Target, an HMA domain-containing protein from the Microgenomates group (possibly just one domain of it): MTTIIKLSNLTCPACQKVTQNRIGKISGVTEVKVDLVSGKAEINAGRVINNEEVTAALQGTPYQIV

Starting antibody Fv: VH: EVQLQQSGPELVKPGASVKMSCKASGYTFTKYDMHWVKQKPGQGLEWIGYIVTYDGIAKYNEKFKGKATLTSDKSSSTAYMELSSLASEDSAVYYCARPDGSASFGYWGQGTLVTVSA VL: NIMMTQSPSSLAVSAGEKVTMSCKSSQSLLDEDFNINFLAWYQQKPGQSPKLLIYWGSNRASGVPDRFTGSGSGTDFTLTISSVQAEDLAVYYCHQLAPPQTFGGGTKLEIK

A model of the two together, with the target as the first chain:
């Protein structure tokens, strides 16, 4: 299953790596692709990933769901 | 060179609204979000929120929801902040600030002084 | 919400002296996997906008003199000026980058 979300404050390659790594640690996630230009995160998982889980994974970073 | 040019000072009465501008130049406006910061005279800095310049979505510090409204205009590379229902505690310098690649605020406008006077 | 505490609130030193100032956060600012602290330091001279000095806790921004050093990690951060110059008269702020973003209360540096 693919969940698509939009993230803010994606200004750099480090931003991409941090967000992909954090979201990738959510249970059931198999792959995360974050696009710096569009701000889209494509989350591949064996289940639907909800916004609250993503918000929790990004806690302590500058990045938010928008 | 990156520049953030803010609109001039405002002298306003309690209960009124004010809309200030932050014109960006020297970079692709839609590539970076625009943040806003409040500083009361002789005091520290408070983060208001930001606007996603790519698609116009704003995010707010809860303290400023209902007080501040953030907008932007891609065609003029300008971000705006409107403050409503002005009171004496709203008297401050307001900065626009752009993050750099570290997400820290590498670029700041010169500030817009808002004075709320009876 | 992450609270930021700076100390001291003010200090005065002679030119050429070493200065240290502290910034503490109520929660860790460290991303352990990438070893990035989401913490910045700013200098605000009288009548001016803030200027970025240090990003990610310890990286000097472009054009910042090497007498400015950011150190620390997690919850405890220090800004050090190794030999204070007259132009360093300013208020210094730390800034944590997680929404809602917060600044420390500032440290005012005066030169005797």
């Amino acid at each position: 299953m693919t969940t698509i979300i939009k993230l803010s404050n994606l200004t750099c390659p480090a931003c991409q790596k941090v967000t992909q790594n954090r979201i990738g640690k959510i249970s059931g996630v198999t792959e995360v692709k974050v696009d710096l230009v569009s701000g889209k995160a494509e989350i591949n998982a064996g289940r639907v990933i909800n916004n609250e889980e993503v918000t929790a994974a990004l806690q302590g970073t500058p990045y938010q769901i928008v | 060179e990156v520049q953030l040019q803010q609109s001039g000072p405002e002298l306003v009465k309690p209960g009124a609204s004010v809309k200030m501008s932050c014109k960006a130049s020297g970079y692709t406006f839609t590539k970076y979000d625009m943040h806003w910061v409040k500083q009361k005279p002789g005091q520290g800095l408070e983060w208001i929120g930001y606007i996603v310049t790519y698609d116009g979505i704003a995010k707010y510090n809860e303290k400023f929801k209902g007080k501040a409204t953030l907008t932007s205009d891609k065609s003029s590379s300008t971000a705006y902040m409107e403050l409503s229902s002005l009171a004496s505690e709203d008297s401050a310098v307001y900065y626009c600030a752009r993050p750099d690649g570290s997400a820290s605020f590498g670029y700041w406008g010169q500030g817009t002084l808002v004075t709320v006077s009876a | 919400n992450i609270m930021m505490t700076q100390s001291p609130s003010s200090l005065a030193v002679s030119a050429g002296e070493k200065v240290t100032m502290s910034c503490k956060s109520s929660q860790s600012l460290l991303d352990e996997d990438f070893n990035i602290n989401f913490l910045a330091w700013y200098q605000q001279k009288p009548g001016q906008s803030p200027k970025l000095l240090i990003y990610w806790g310890s990286n000097r921004a472009s054009g910042v003199p090497d007498r400015f050093t950011g150190s620390g990690s997690g919850t405890d951060f220090t800004l050090t000026i190794s030999s204070v110059q007259a132009e360093d008269l300013a208020v210094y702020y730390c800034h944590q980058l997680a929404p809602p973003q917060t600044f420390g209360g500032g440290t005012k540096l005066e030169i005797k």

The site spans a target helix (Ala14, Lys17, Val18, Asn21, Arg22, Lys25), the loop from Ser8 to Cys12 with nearby Lys6, and the C-terminal stretch from Gly60 to Val66. The light chain covers the helix, the heavy chain covers the Ser8 loop, and both meet the C-terminal stretch. Numbering is sequential along each chain, and residues without a heavy-chain or light-chain label belong to the target.

All structures and outcomes here come from a prediction model, not from experimental measurement. Each design is built on and compared with the reference, the best design so far, which is initially the starting Fv.

Heavy-chain p.Asp33Arg + p.Asp55Asn + p.Gly101Asn is predicted to be deleterious. The arginine trades a hydrogen bond to the Asn9 backbone for bonds to Ser8 and the Pro62 backbone, and position 55 gives up its salt bridge with Lys6. Heavy-chain Asn101 bonds to Thr11, but existing bonds to Thr11 and Ser8 disappear. No single mutation can be blamed.

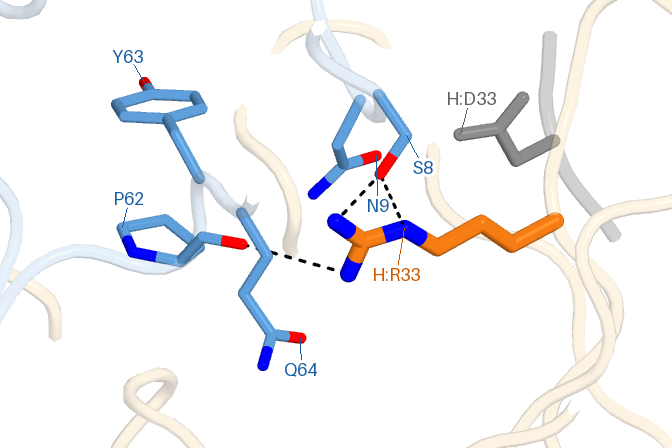
Heavy-chain p.Asp33Arg near target Ser8, Asn9 and Pro62, with the old side chain gray, the new one orange and target residues blue. These views use one predicted model apiece and draw its polar contacts as dashes; the discussion ignores those that don't recur across predictions.

Light-chain p.Pro99Asp is predicted to be deleterious. This CDR-L3 proline rests against Pro62 and Gln64, whereas aspartate keeps only Gln64. A charged group is probably a poor substitute for nonpolar contact with the Pro62 ring.

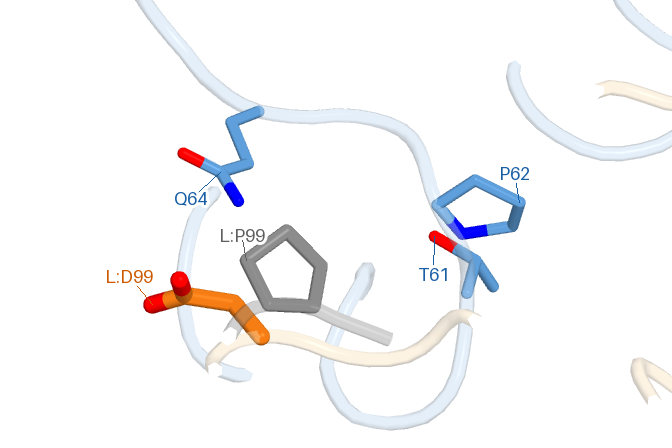
Light-chain p.Pro99Asp beside target Thr61, Pro62 and Gln64.

Light-chain p.Phe38Leu is predicted to be strongly deleterious. The CDR-L1 phenylalanine lies against Thr61 and Pro62. The leucine variant cannot be placed on the target with confidence, so its contacts are unknown, but the broad aromatic face may be needed to seat this stretch.

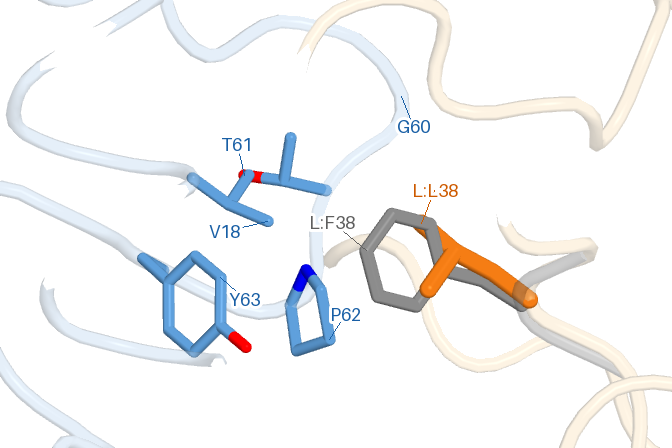
Light-chain p.Phe38Leu, overlaid on the reference pose, with target Val18, Thr61, Pro62 and Tyr63.

Light-chain p.Phe34Glu is predicted to be beneficial and becomes the reference. Like the phenylalanine, this CDR-L1 glutamate lies along Lys17 and Val18, and it also takes over the hydrogen bond to Asn21 from light-chain Asp33. Light-chain Asp31 and Phe38 gain contact with Val18. An acid plausibly suits this helix, which is rich in basic residues.

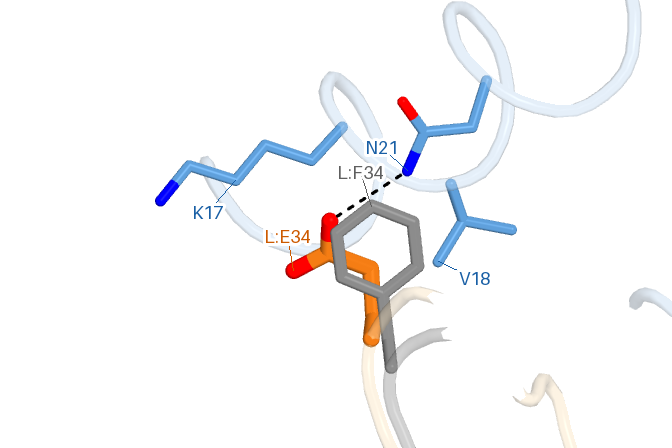
Light-chain p.Phe34Glu with target Lys17, Val18 and Asn21.

For heavy-chain p.Ala103Phe + light-chain p.Gln27Tyr + light-chain p.Pro99Lys, the predicted effect is strongly deleterious. The phenylalanine touches Pro62 as alanine did, and the tyrosine loses a glancing contact with Gln59. The lysine keeps Gln64 but lets go of Pro62, which light-chain Leu97 also releases. Uncovering Pro62 may contribute, though the mutations are not separated.

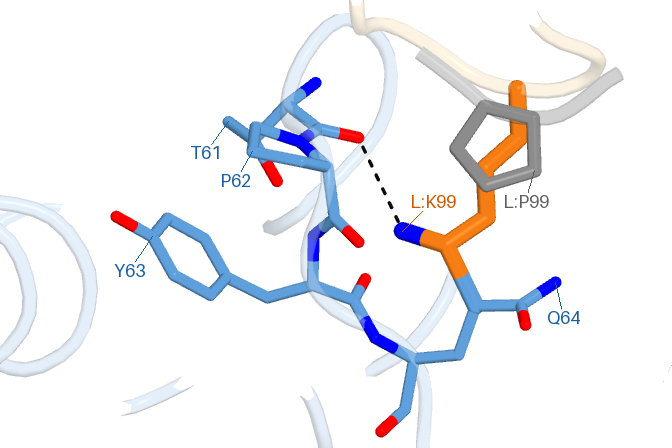
Light-chain p.Pro99Lys beside target Thr61 to Gln64.

Heavy-chain p.Gly101Pro is predicted to be neutral and is not kept. Where the CDR-H3 glycine grazes Thr11, Cys12 and Cys15, proline sits against Thr11 and makes a backbone hydrogen bond to it. Heavy-chain Ile57 loses Val66, which may offset the gain.

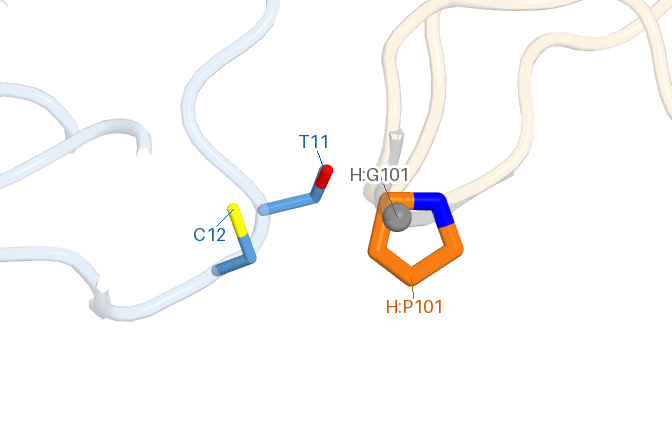
Heavy-chain p.Gly101Pro with target Thr11 and Cys12.

Light-chain p.Ile36Trp is predicted to be strongly deleterious. The CDR-L1 isoleucine only brushes Ala14 and Val18. Tryptophan presses on both, but light-chain Glu34 loses Val18 and light-chain Asp33 loses Asn21. The large ring seems to gain its contacts at the expense of its own loop.

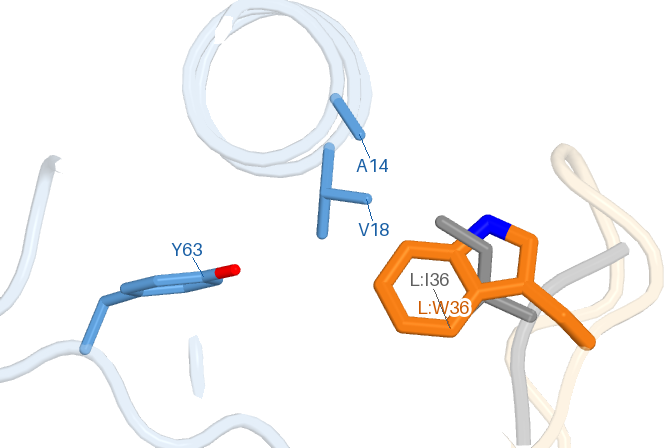
Light-chain p.Ile36Trp near target Ala14, Val18 and Tyr63.

The prediction for light-chain p.Pro99Val is neutral, so proline stays. Valine preserves contact with Pro62 and Gln64 and adds a hydrogen bond between its backbone and that of Thr61. A compact nonpolar side chain appears sufficient here.

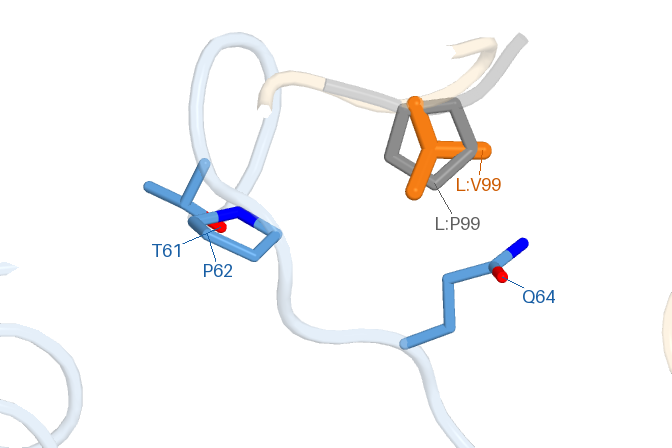
Light-chain p.Pro99Val with target Thr61, Pro62 and Gln64.

Heavy-chain p.Tyr50Arg + heavy-chain p.Ile57Leu + light-chain p.Leu97Phe is predicted to be strongly deleterious. The new leucine and phenylalanine retain Val66 and Pro62, respectively. The arginine, in CDR-H2, still bonds to Gln64 but loses the tyrosine's packing and its bond to Ser8. The heavy chain also loses its bond to the Asn9 backbone and its Lys6 salt bridge. Removing the ring is a plausible cause, but it is not isolated.

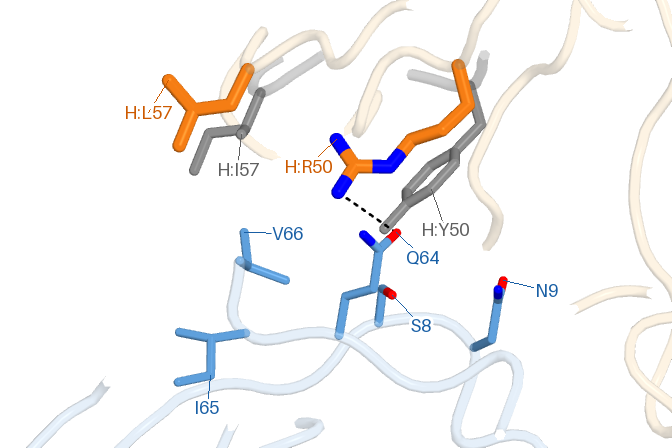
Heavy-chain p.Tyr50Arg + p.Ile57Leu with target Ser8, Asn9, Gln64 and Val66.

Heavy-chain p.Tyr54Trp is predicted to be neutral, leaving the reference unchanged. Either ring at this CDR-H2 position merely skims Lys6, so the extra bulk apparently finds little to engage.

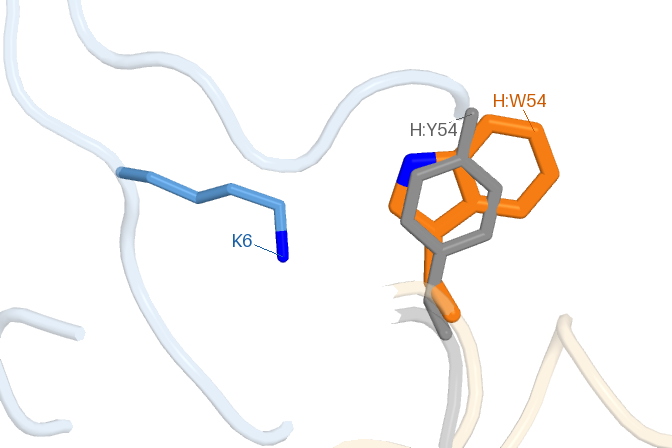
Heavy-chain p.Tyr54Trp beside target Lys6.

Heavy-chain p.Tyr50Phe is also predicted to be neutral and is not adopted. The hydrogen bonds to Ser8 and Gln64 go with the hydroxyl, while the ring still covers both residues and reaches Val66. This suggests that the packing matters more than those bonds.

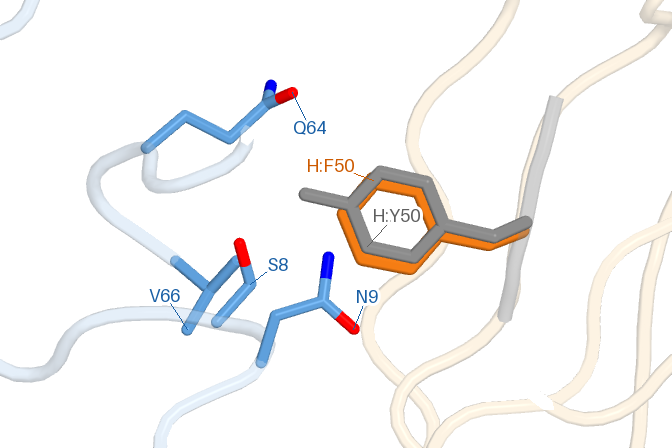
Heavy-chain p.Tyr50Phe with target Ser8, Gln64 and Val66.

Heavy-chain p.Ala103Asp is predicted to be beneficial and joins light-chain Glu34 in the reference. The CDR-H3 alanine contacts only Pro62. Aspartate keeps that contact, leans on Tyr63 and hydrogen-bonds to Thr11 and Tyr63. Bonds also appear from heavy-chain His35 to Asn9 and from the heavy-chain Gly101 backbone to Thr11. A short carboxylate seems well placed to link hydroxyl-bearing residues on separate target loops.

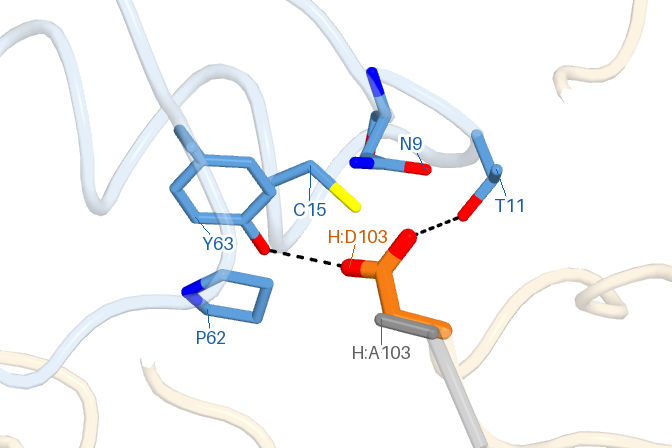
Heavy-chain p.Ala103Asp among target Thr11, Pro62 and Tyr63.

The design with heavy-chain p.Thr53Pro + heavy-chain p.Asp55Asn + light-chain p.Ala61Glu is predicted to be beneficial, and all three mutations enter the reference. Heavy-chain position 53 and light-chain position 61 have no stable target contact before or after. The asparagine replaces the Lys6 salt bridge with faint contacts to Lys6 and Val66, while heavy-chain Tyr54 settles onto Lys6 and heavy-chain Lys59 onto Gln64. Proline might stiffen CDR-H2, but the contacts do not clearly explain the gain or assign it to one mutation.

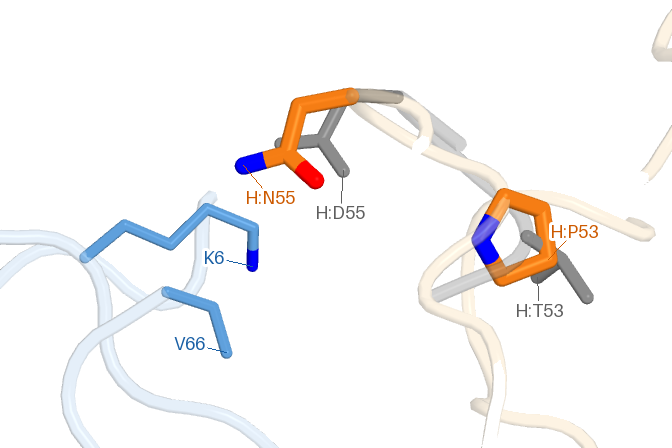
Heavy-chain p.Thr53Pro + p.Asp55Asn with target Lys6 and Val66.

Light-chain p.Asp31Phe is predicted to be deleterious. The CDR-L1 aspartate touches Val18 and forms a salt bridge with Arg22, whereas phenylalanine lies against Arg22, Gly60 and Thr61. Heavy-chain Lys59 loses Gln64, and heavy-chain Gly101 its bond to Thr11. The added nonpolar surface apparently does not repay the lost charge pair.

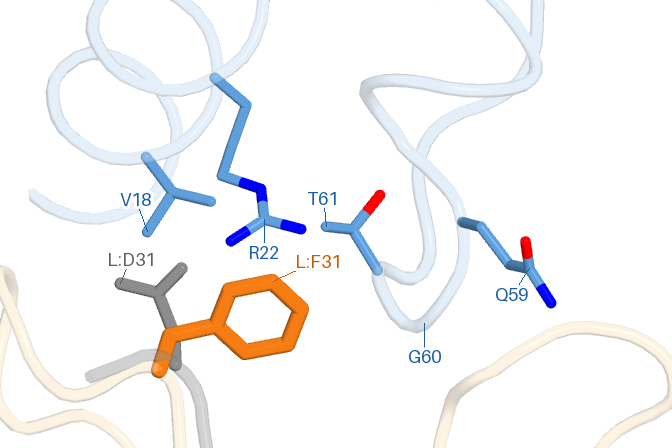
Light-chain p.Asp31Phe near target Val18, Arg22, Gly60 and Thr61.

Heavy-chain p.Tyr50His has a deleterious predicted effect. Histidine scarcely reaches Ser8, Asn9 and Gln64, giving up both the packing and the hydrogen bonds of tyrosine. Since phenylalanine is tolerated, the smaller, more polar ring probably falls short on packing.

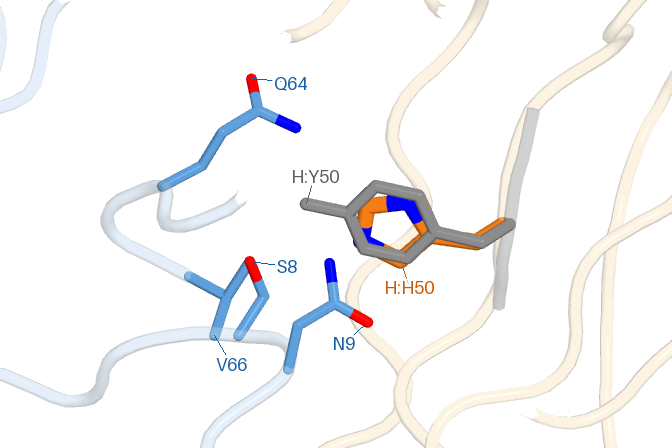
Heavy-chain p.Tyr50His with target Ser8, Asn9 and Gln64.

Light-chain p.Ile36Glu is predicted to be strongly deleterious. The faint contacts with Ala14 and Val18 vanish, and the Fv shifts on the target. Heavy-chain Lys59 releases Gln64 and the Ile65 backbone, and heavy-chain Gly101 loses its Thr11 bond. Although glutamate suits light-chain position 34, here it would face a nonpolar patch that likely disfavors charge.

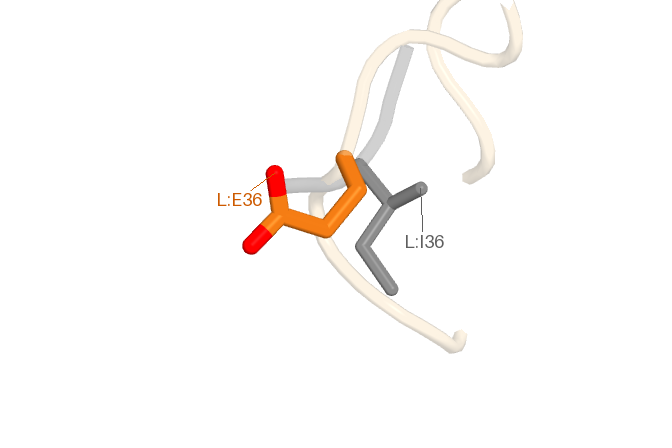
Light-chain p.Ile36Glu, with the reference binder overlaid on the variant's pose.

Heavy-chain p.Asp103Tyr + light-chain p.Glu34Tyr + light-chain p.Ile36Val is predicted to be strongly deleterious. Heavy-chain Tyr103 keeps Pro62 but bonds to Asn9 instead of Thr11 and Tyr63. Light-chain Tyr34 lies along the helix without bonding to Asn21, and the valine makes no lasting contact. Removing both previously favorable acids probably matters, though the valine may contribute too.

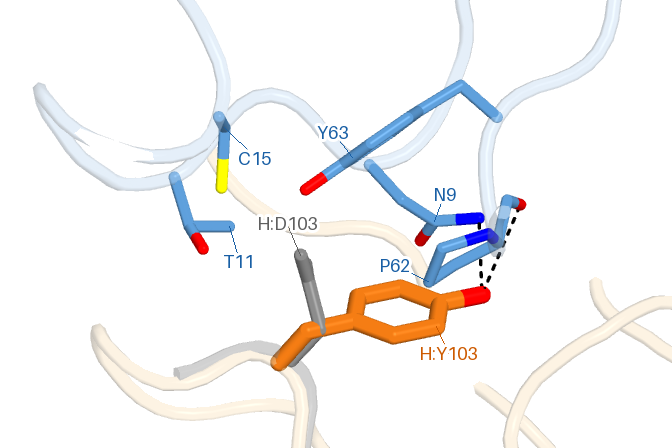
Heavy-chain p.Asp103Tyr among target Asn9, Thr11, Pro62 and Tyr63.

Light-chain p.Pro99Arg is predicted to be deleterious. Arginine keeps Gln64 but loses Pro62, as aspartate and lysine do, and the bond from heavy-chain Gly101 to Thr11 disappears. This supports a need for nonpolar contact with Pro62.

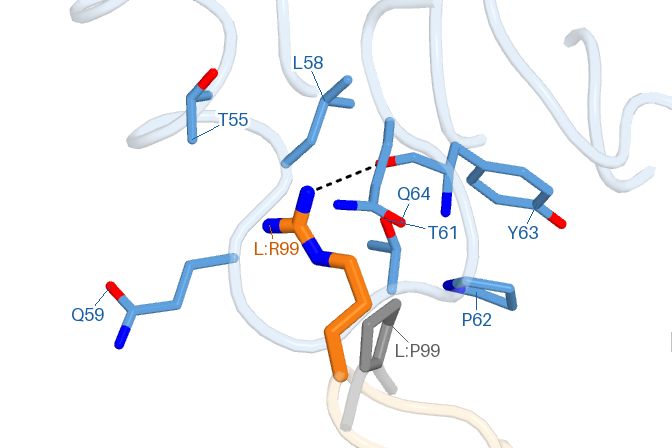
Light-chain p.Pro99Arg near target Thr61, Pro62 and Gln64.

The best design overall carries heavy-chain p.Thr53Pro + p.Asp55Asn + p.Ala103Asp and light-chain p.Phe34Glu + p.Ala61Glu. Together these are predicted to be strongly beneficial relative to the start, and the interface is modelled with confidence.

Final Fv: VH: EVQLQQSGPELVKPGASVKMSCKASGYTFTKYDMHWVKQKPGQGLEWIGYIVPYNGIAKYNEKFKGKATLTSDKSSSTAYMELSSLASEDSAVYYCARPDGSDSFGYWGQGTLVTVSA VL: NIMMTQSPSSLAVSAGEKVTMSCKSSQSLLDEDENINFLAWYQQKPGQSPKLLIYWGSNRESGVPDRFTGSGSGTDFTLTISSVQAEDLAVYYCHQLAPPQTFGGGTKLEIK

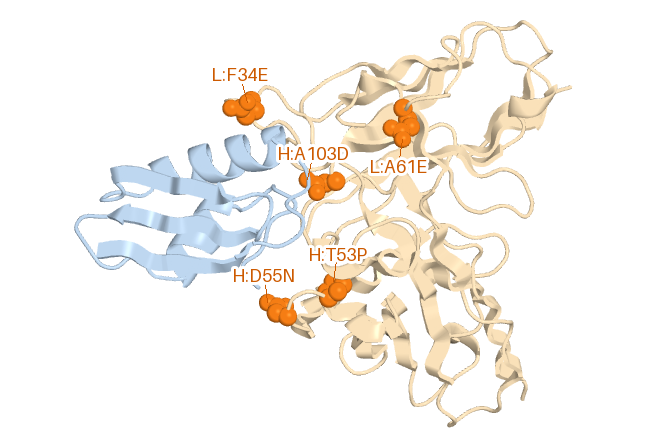
The final complex, with the target pale blue, the binder pale orange and side chains that differ from the start as orange spheres.

Against this target, the predictions favor acids placed where they have specific partners. Light-chain Asp31, Asp33 and Glu34 meet Arg22, Lys25 and Asn21 on the helix, and heavy-chain Asp103 links Thr11 to Tyr63. Heavy-chain Asp33 and His35 supply hydrogen bonds to Asn9. The Lys6 salt bridge appears dispensable, at least alongside the mutations that accompany its removal in the final design.

They also favor a nonpolar setting for Pro62, formed by aromatic light-chain Phe38, light-chain Leu97, and proline or valine at light-chain position 99. Heavy-chain position 50 does best with tyrosine or phenylalanine over Ser8 and Gln64. The changes they disfavor are charge at light-chain 99, a bulky or acidic replacement for light-chain Ile36, leucine at light-chain 38, histidine at heavy-chain 50, and trading the Arg22 salt bridge for an aromatic ring.